# Changes to a minibinder for a PilZ domain-containing protein

The target was a PilZ domain-containing protein from Alphaproteobacteria.

Target sequence: MTDSGSDREIVPQALGGRKEARLVSVFTVRIVWVDMSYSCHGRLRDVSPGGARIVAEGGEKPRGDIHLLANLPGEAEPRRIDAKLRWQVGETLGVRFEPAITLELLHALAGLDGPPPN

Starting binder sequence: SKALKKLLEELKTSLEELKEIKEVIKNSSGGKDEETKEAIEDIDEWIEETESSIEEVEKLLAQ

Predicted starting complex, target first:
């Protein structure tokens, strides 16, 4: 249990500063294919600076360059994240961020400064 | 440390899901084409990242 004032949960501090950290997530994004062939919503399952695993309903997704649009707390416009769809198994997509995302964005997507993942 | 235990269980679940996904990819193509190799490399990296996160949380729980 955190005390009042400046206390924070140990979990964000333990993992948030690591370049290689993979964090769990339930953050919802819009996925937009750059060639305008498709768009859908997806829910993150895990995320790291280099990529994310995303569950998105529907059938086989086109390969290629995508944007993730994330509505972050306190930001009026969605944050755009450039990525490439690297693999798909069932409704689960593996995307690689190009370039890697900042630790600030990683923490926001993992809910470390917002609602818990569950 | 309730939050750390919950995180540990979630990370272990993610690890198992990644391992299952890797096996599906390996079995569906035989593991030989370039896109399959790249996908497996990505997933192996993500497995290592997840294992590293699990180790760190376990270390904190042991304090």
């Amino acid at each position: 249990m955190t005390d009042s004032g400046s206390d924070r949960e140990i979990v964000p501090q333990a993992l948030g500063g690591r370049k290689e950290a993979r964090l769990v997530s339930v953050f919802t994004v819009r996925i937009v294919w750059v060639d305008m062939s498709y768009s859908c919503h997806g829910r993150l399952r895990d995320v790291s600076p280099g990529g994310a695993r995303i569950v998105a309903e529907g059938g086989e997704k086109p390969r290629g360059d995508i944007h993730l649009l994330a509505n972050l707390p306190g930001e009026a416009e969605p944050r755009r994240i450039d990525a490439k769809l690297r693999w798909q198994v069932g409704e689960t997509l593996g995307v690689r961020f190009e370039p890697a995302i900042t630790l600030e964005l990683l923490h926001a997507l993992a809910g470390l400064d917002g609602p818990p993942p569950n | 440390s309730k939050a750390l235990k919950k995180l540990l269980e979630e990370l272990k679940t993610s690890l198992e899901e990644l391992k299952e996904i890797k096996e599906v990819i390996k079995n569906s193509s035989g593991g030989k084409d370039e896109e399959t190799k790249e996908a497996i490399e990505d997933i192996d990296e993500w497995i290592e990242e997840t294992e590293s996160s699990i180790e760190e949380v376990e270390k904190l729980l042991a304090q």

All structures and binding outcomes described here came from computational prediction, and none was measured.

## The two flanks of the interface

Changing binder Leu18 to Ser yielded a much looser predicted binder than the template, meaning the best design so far (here, the starting sequence). The leucine in helix 1 had only grazed target Asp46 and Arg53, whereas serine hydrogen-bonded to Arg53. On helix 2, however, binder Asp42 and Glu45 lost their salt bridges to target Arg96, suggesting that the small polar side chain disturbed the wider fit.

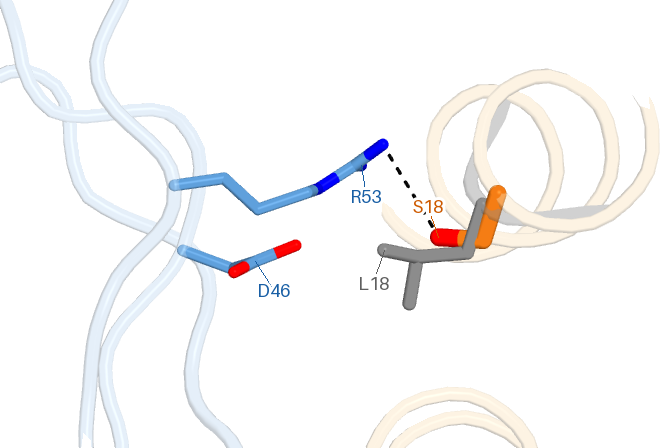
Leu18 to Ser beside target Asp46 and Arg53, with the old side chain gray, the new one orange and target residues blue. The close-ups each come from a single predicted structure, whose polar contacts are dashed; the description keeps to bonds found in a majority of the models.

The computed affinity of the Leu4 to Phe mutant stayed about level with the template's. Both side chains, near the start of helix 1, packed against target Ile10, and the larger ring found no additional partner.

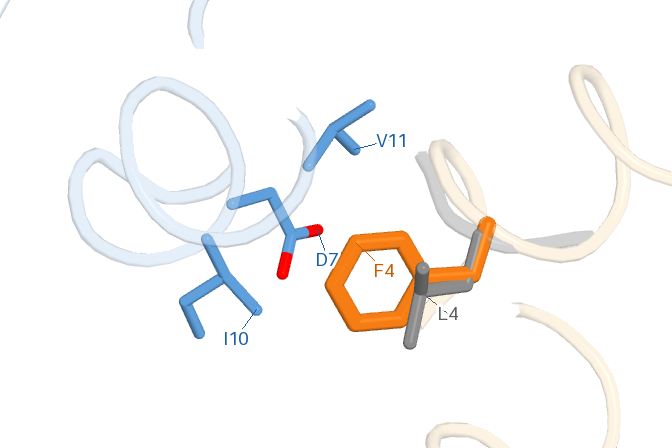
Leu4 to Phe with target Asp7, Ile10 and Val11.

The predicted affinity conferred by Glu45 to Trp trailed that of the template. The glutamate on helix 2 had formed a salt bridge with target Arg96, while tryptophan made no lasting contact. Losing the charge pair was the likely cost.

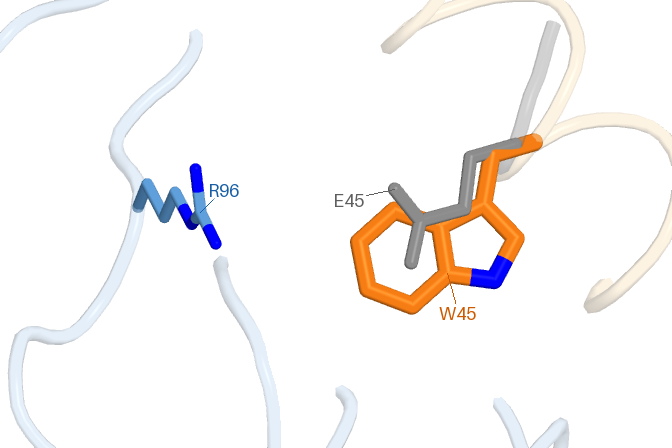
Glu45 to Trp with target Arg96.

After Leu11 to Phe and Glu49 to Lys together, modelled binding was much weaker, and the binder could not be placed reliably. Leu11 had rested on target Val24. Glu49 had packed against target Glu20, paired with Arg22 and hydrogen-bonded to Ser48. A lysine could repel that arginine, but the effects of the two changes could not be separated.

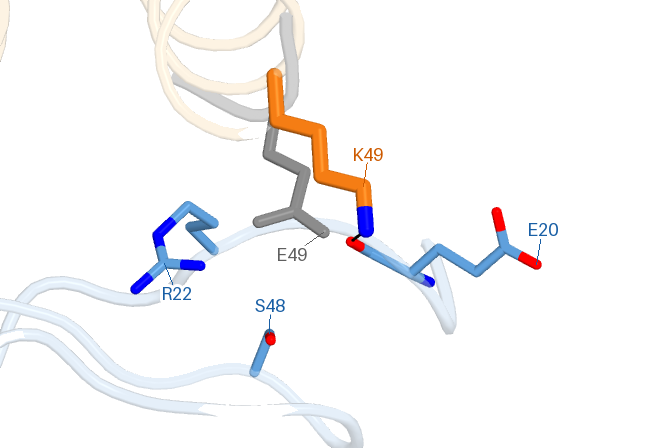
Glu49 to Lys with target Glu20, Arg22 and Ser48.

## The target-facing side of helix 1

The Lys6 to Asn mutant was expected to bind about as well as the template. Neither side chain held a steady contact with the target, consistent with a position that contributed little.

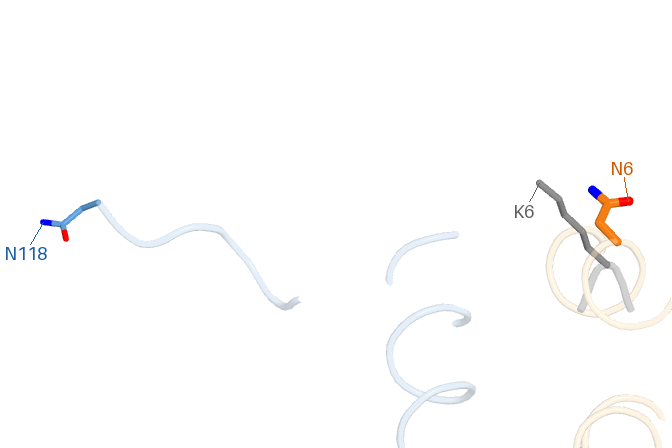
Lys6 to Asn with target Asn118.

Against the template, Glu10 to Phe lost on predicted binding. The ring packed on target Val24 as the glutamate had, and binder Leu18 gained a contact with target Arg53. These contacts did not explain the decline.

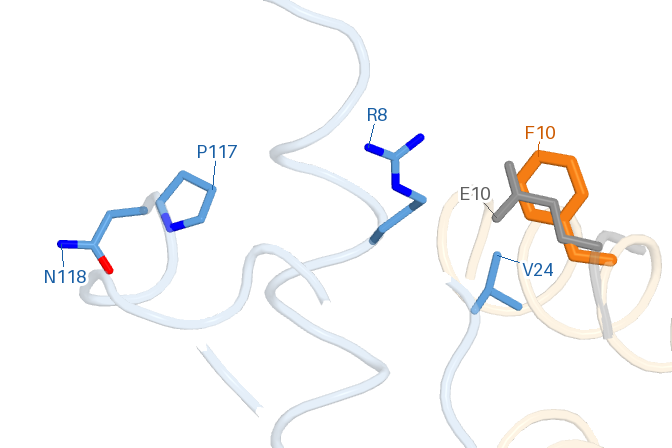
Glu10 to Phe with target Arg8, Val24, Pro117 and Asn118.

Glu17 to His yielded a tighter predicted binder and was carried into the template. The glutamate had formed salt bridges with target Arg45 and Arg53. Histidine hydrogen-bonded to Arg53 instead, and binder Ser14 gained a hydrogen bond to target Asp46. A largely neutral side chain may have suited a patch that held an acid as well as arginines.

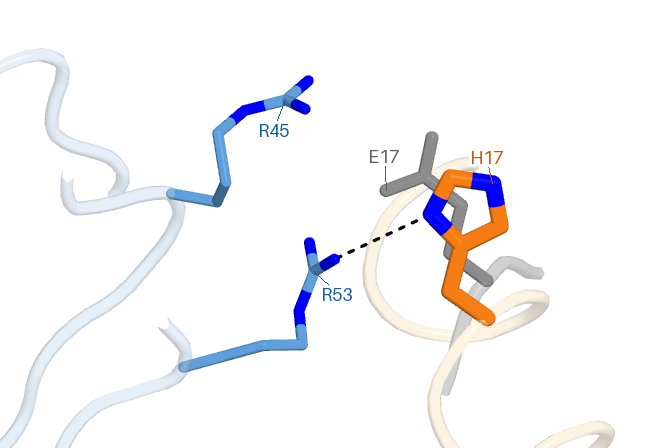
Glu17 to His with target Arg45 and Arg53.

The Ala3 to Phe mutant's modelled affinity rose above the template's, and this change was also kept. Alanine had scarcely reached target Asp7, while the ring packed against both Asp7 and Arg8. Binder Leu4, Ser14 and Leu60 gained packing on target Asp7, Asp46 and Ile10, respectively, although binder Leu7 left target Val24. Greater buried surface near the binder's N-terminus plausibly accounted for the gain.

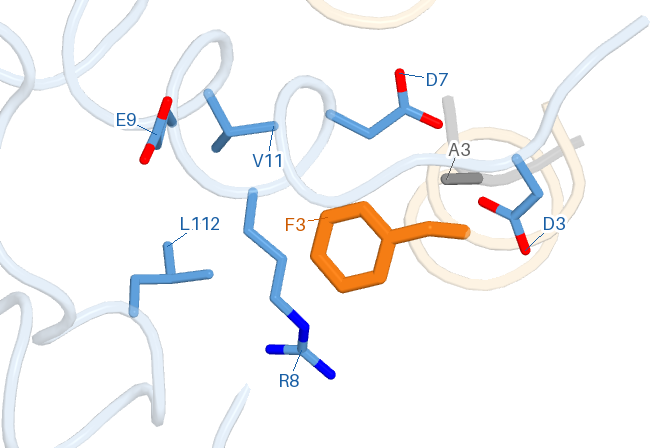
Ala3 to Phe with target Asp3, Asp7, Arg8, Glu9, Val11 and Leu112.

The computed affinity with Leu11 to Gln fell far short of the template's. Leucine had packed on target Leu23 and Val24, whereas glutamine only brushed Arg22 and Val24. Binder Glu10, Ser14 and His17 also lost packing, suggesting that a flexible amide offered this nonpolar patch too little support to seat the helix.

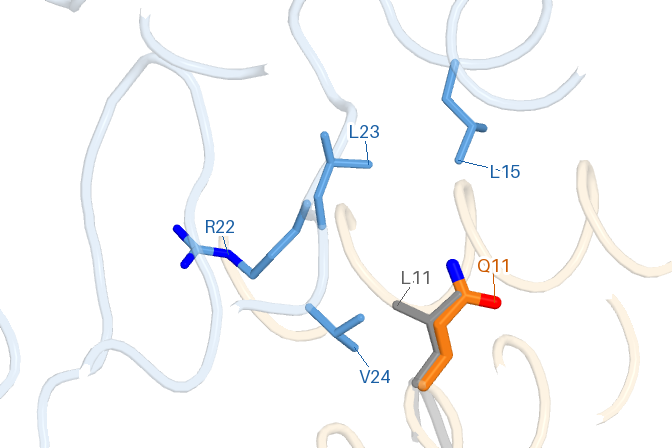
Leu11 to Gln with target Leu15, Arg22, Leu23 and Val24.

Predicted binding after Leu18 to Ile was much weaker. The leucine's light touch on target Asp46 and Arg53 disappeared, and farther along the helix, binder Phe3, Leu4 and Leu7 lost packing on target Arg8, Asp7 and Val11. Since serine had also fared poorly, leucine's particular shape may have helped position the helix.

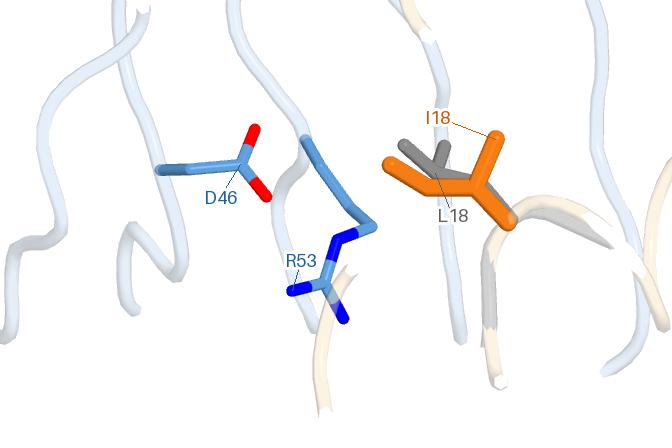
Leu18 to Ile with target Asp46 and Arg53.

## Helix 2 and the N-terminus

The Glu49 to Asp mutant was predicted to bind less avidly than the template. Aspartate still packed on target Glu20 and Arg22, but lacked the salt bridge to Arg22 and the hydrogen bond to Ser48. Binder Trp46 also lost contact with target Arg53. With the charge unchanged, the shorter reach was the probable cause.

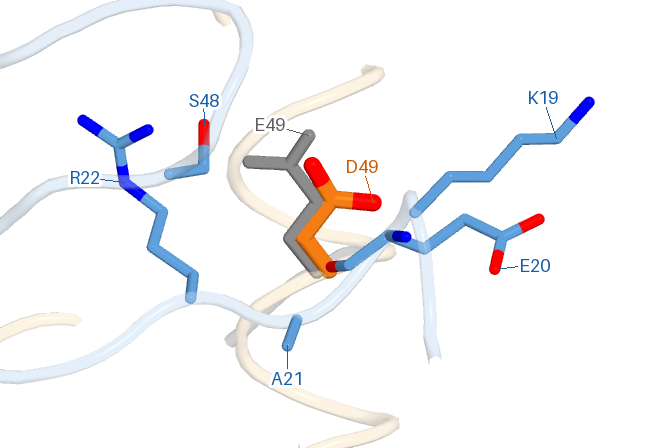
Glu49 to Asp with target Lys19, Glu20, Ala21, Arg22 and Ser48.

Ala39 to Val combined with Glu49 to Leu lost to the template on modelled binding. Valine sat on target Trp87 as alanine had. Leucine preserved the packing on target Glu20 and Arg22 but could not form the glutamate's polar bonds. This agreed with the aspartate result, although valine may have contributed.

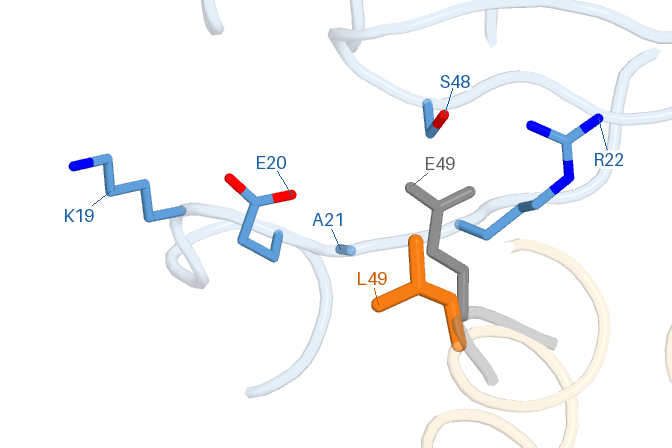
Glu49 to Leu with target Lys19, Glu20, Ala21, Arg22 and Ser48.

Ser1 to Ala together with Ser52 to Ala yielded a far looser predicted binder. The N-terminal residue still hydrogen-bonded to target Asp7, now through its backbone. On helix 2, position 52 lost its hydrogen bond to target Arg18, and elsewhere binder Ser14 lost its bond to target Asp46. Removing either hydroxyl, or both, could have been responsible.

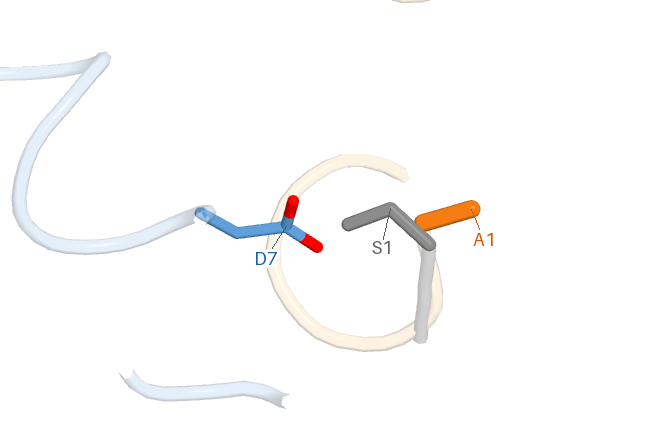
Ser1 to Ala with target Asp7.

With Glu38 to Trp and Asp42 to Asn, computed affinity sank far below the template's. Both acids had paired with target Arg86, and Asp42 also with Arg96. Tryptophan only skimmed Arg86, while asparagine packed against and hydrogen-bonded to target Trp87. Those contacts apparently could not replace the salt bridges to this basic patch.

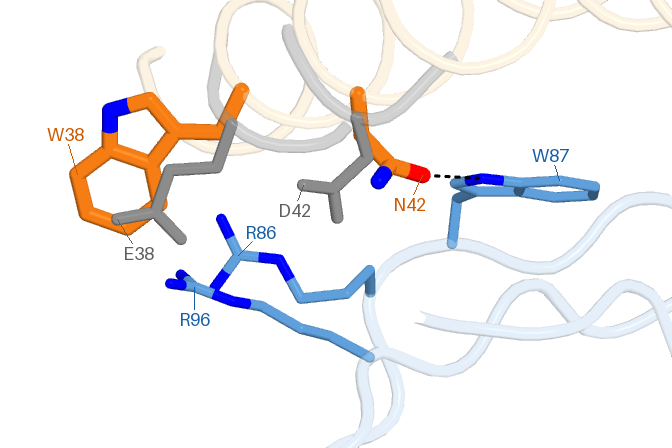
Glu38 to Trp and Asp42 to Asn with target Arg86, Trp87 and Arg96.

## Around target Leu23 and the arginine patches

The predicted affinity conferred by Glu10 to Ala with Leu11 to Tyr exceeded that of the template, and both changes were carried forward. The binder shifted on the target. Position 10 exchanged packing on target Val24 for packing on Leu23 and a backbone-to-backbone hydrogen bond with Val24. Tyrosine lay along target Ala21, Arg22 and Leu23, where leucine had covered Leu23 and Val24. Binder Phe3 moved from target Asp7 and Arg8 to His107. A small residue beside a broad ring may have allowed a closer fit, but neither change was tested alone.

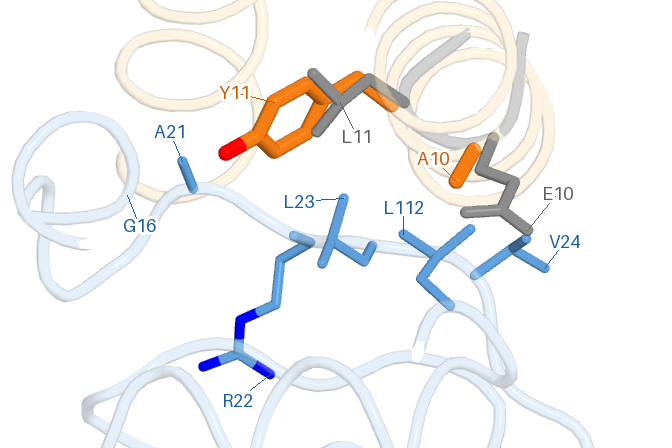
Glu10 to Ala and Leu11 to Tyr, with the old binder overlaid on the new pose, beside target Gly16, Ala21, Arg22, Leu23, Val24 and Leu112.

Modelled binding after Leu7 to Tyr was about the same. Leucine had packed on target Leu23. Tyrosine added packing on target Leu15, His107 and Leu112, and hydrogen bonds to His107 and the Leu15 backbone. The loss of binder Glu49's salt bridge, which in the shifted pose was to target Arg18, may have offset these gains.

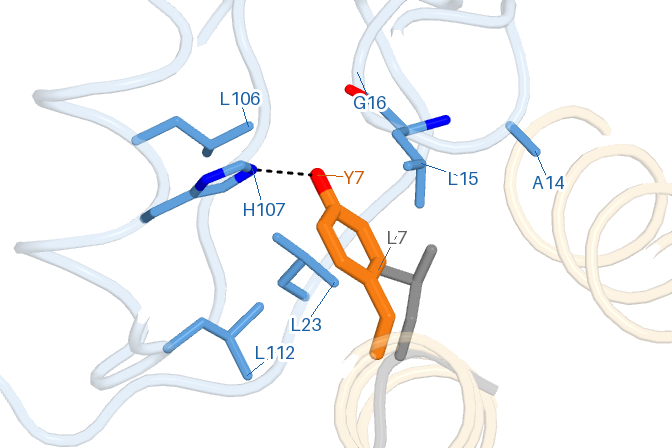
Leu7 to Tyr with target Ala14, Leu15, Gly16, Leu23, Leu106, His107 and Leu112.

The mutant carrying Glu38 to Trp alone was expected to bind about as well as the template. It gave up salt bridges to target Arg63 and Arg86 for glancing contacts with those residues and Trp87. This tolerance pointed to Asp42, or the loss of both acids at once, as the cause of the earlier double mutant's decline, though the template and pose had since changed.

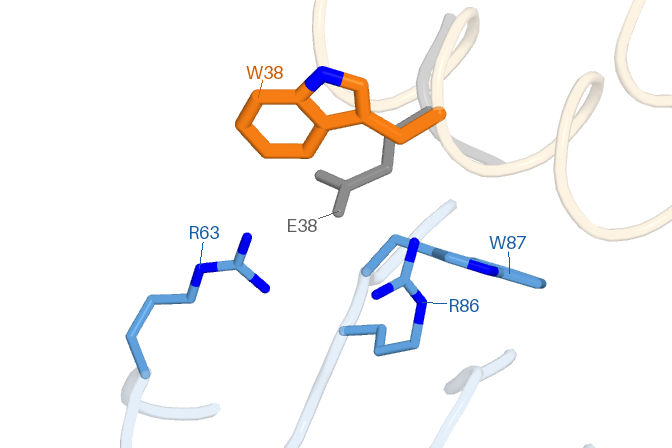
Glu38 to Trp with target Arg63, Arg86 and Trp87.

Against the template, Leu18 to Tyr lost on predicted binding by a wide margin. Leucine had been packing on target Arg22. Tyrosine hydrogen-bonded to target Asp46 and packed on Asp46 and Arg53, but the pose shifted. Binder Phe3 left target His107, and binder Leu7 and Ala10 left target Leu23. As with serine and isoleucine, replacing this leucine appeared to unsettle distant contacts.

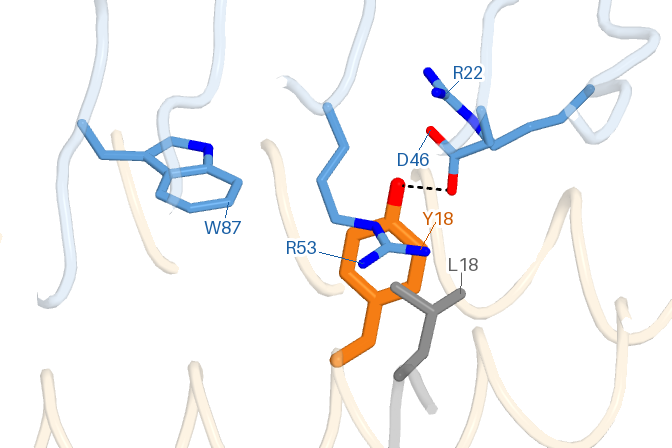
Leu18 to Tyr with target Arg22, Asp46, Arg53 and Trp87.

## The complex as a whole

The best design combined Ala3 to Phe, Glu10 to Ala, Leu11 to Tyr and Glu17 to His. It was predicted to bind far better than the starting design, with a confidently modelled interface.

Final binder sequence: SKFLKKLLEAYKTSLEHLKEIKEVIKNSSGGKDEETKEAIEDIDEWIEETESSIEEVEKLLAQ

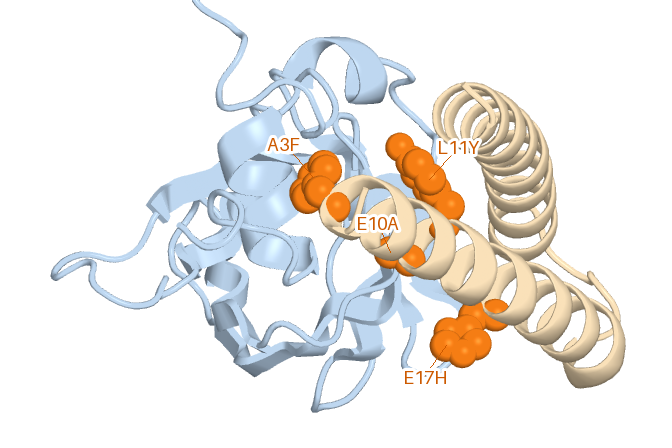
The final complex, with the target pale blue, the binder pale orange and side chains that differ from the start shown as orange spheres.

On helix 1, the predictions favored a close fit along target Ala21 to Val24, supplied by binder Leu7, a small Ala10 beside an aromatic Tyr11, Thr13 and a hydrogen-bonding Ser14. They also favored an aromatic ring at position 3, which finally rested on target Ile10, His107 and Leu112. Histidine was preferred to glutamate at 17, although it held no steady contact in the final pose. Leucine outperformed every replacement at 18.

On helix 2, the favored design placed binder Ala39 and Trp46 against target Trp87, and set acids opposite arginines: binder Glu35 at target Arg63, binder Asp42 at target Arg86, and binder Glu49 and Glu56 at target Arg18. Binder Glu45 and Ser52 also appeared worth keeping.

The predictions disfavored glutamine at 11, phenylalanine at 10, tryptophan at 45, a shorter acid at 49, and neutralizing 38 and 42 together. Larger rings at 4 and 7 brought no predicted benefit, so added contacts alone were a poor guide to improvement.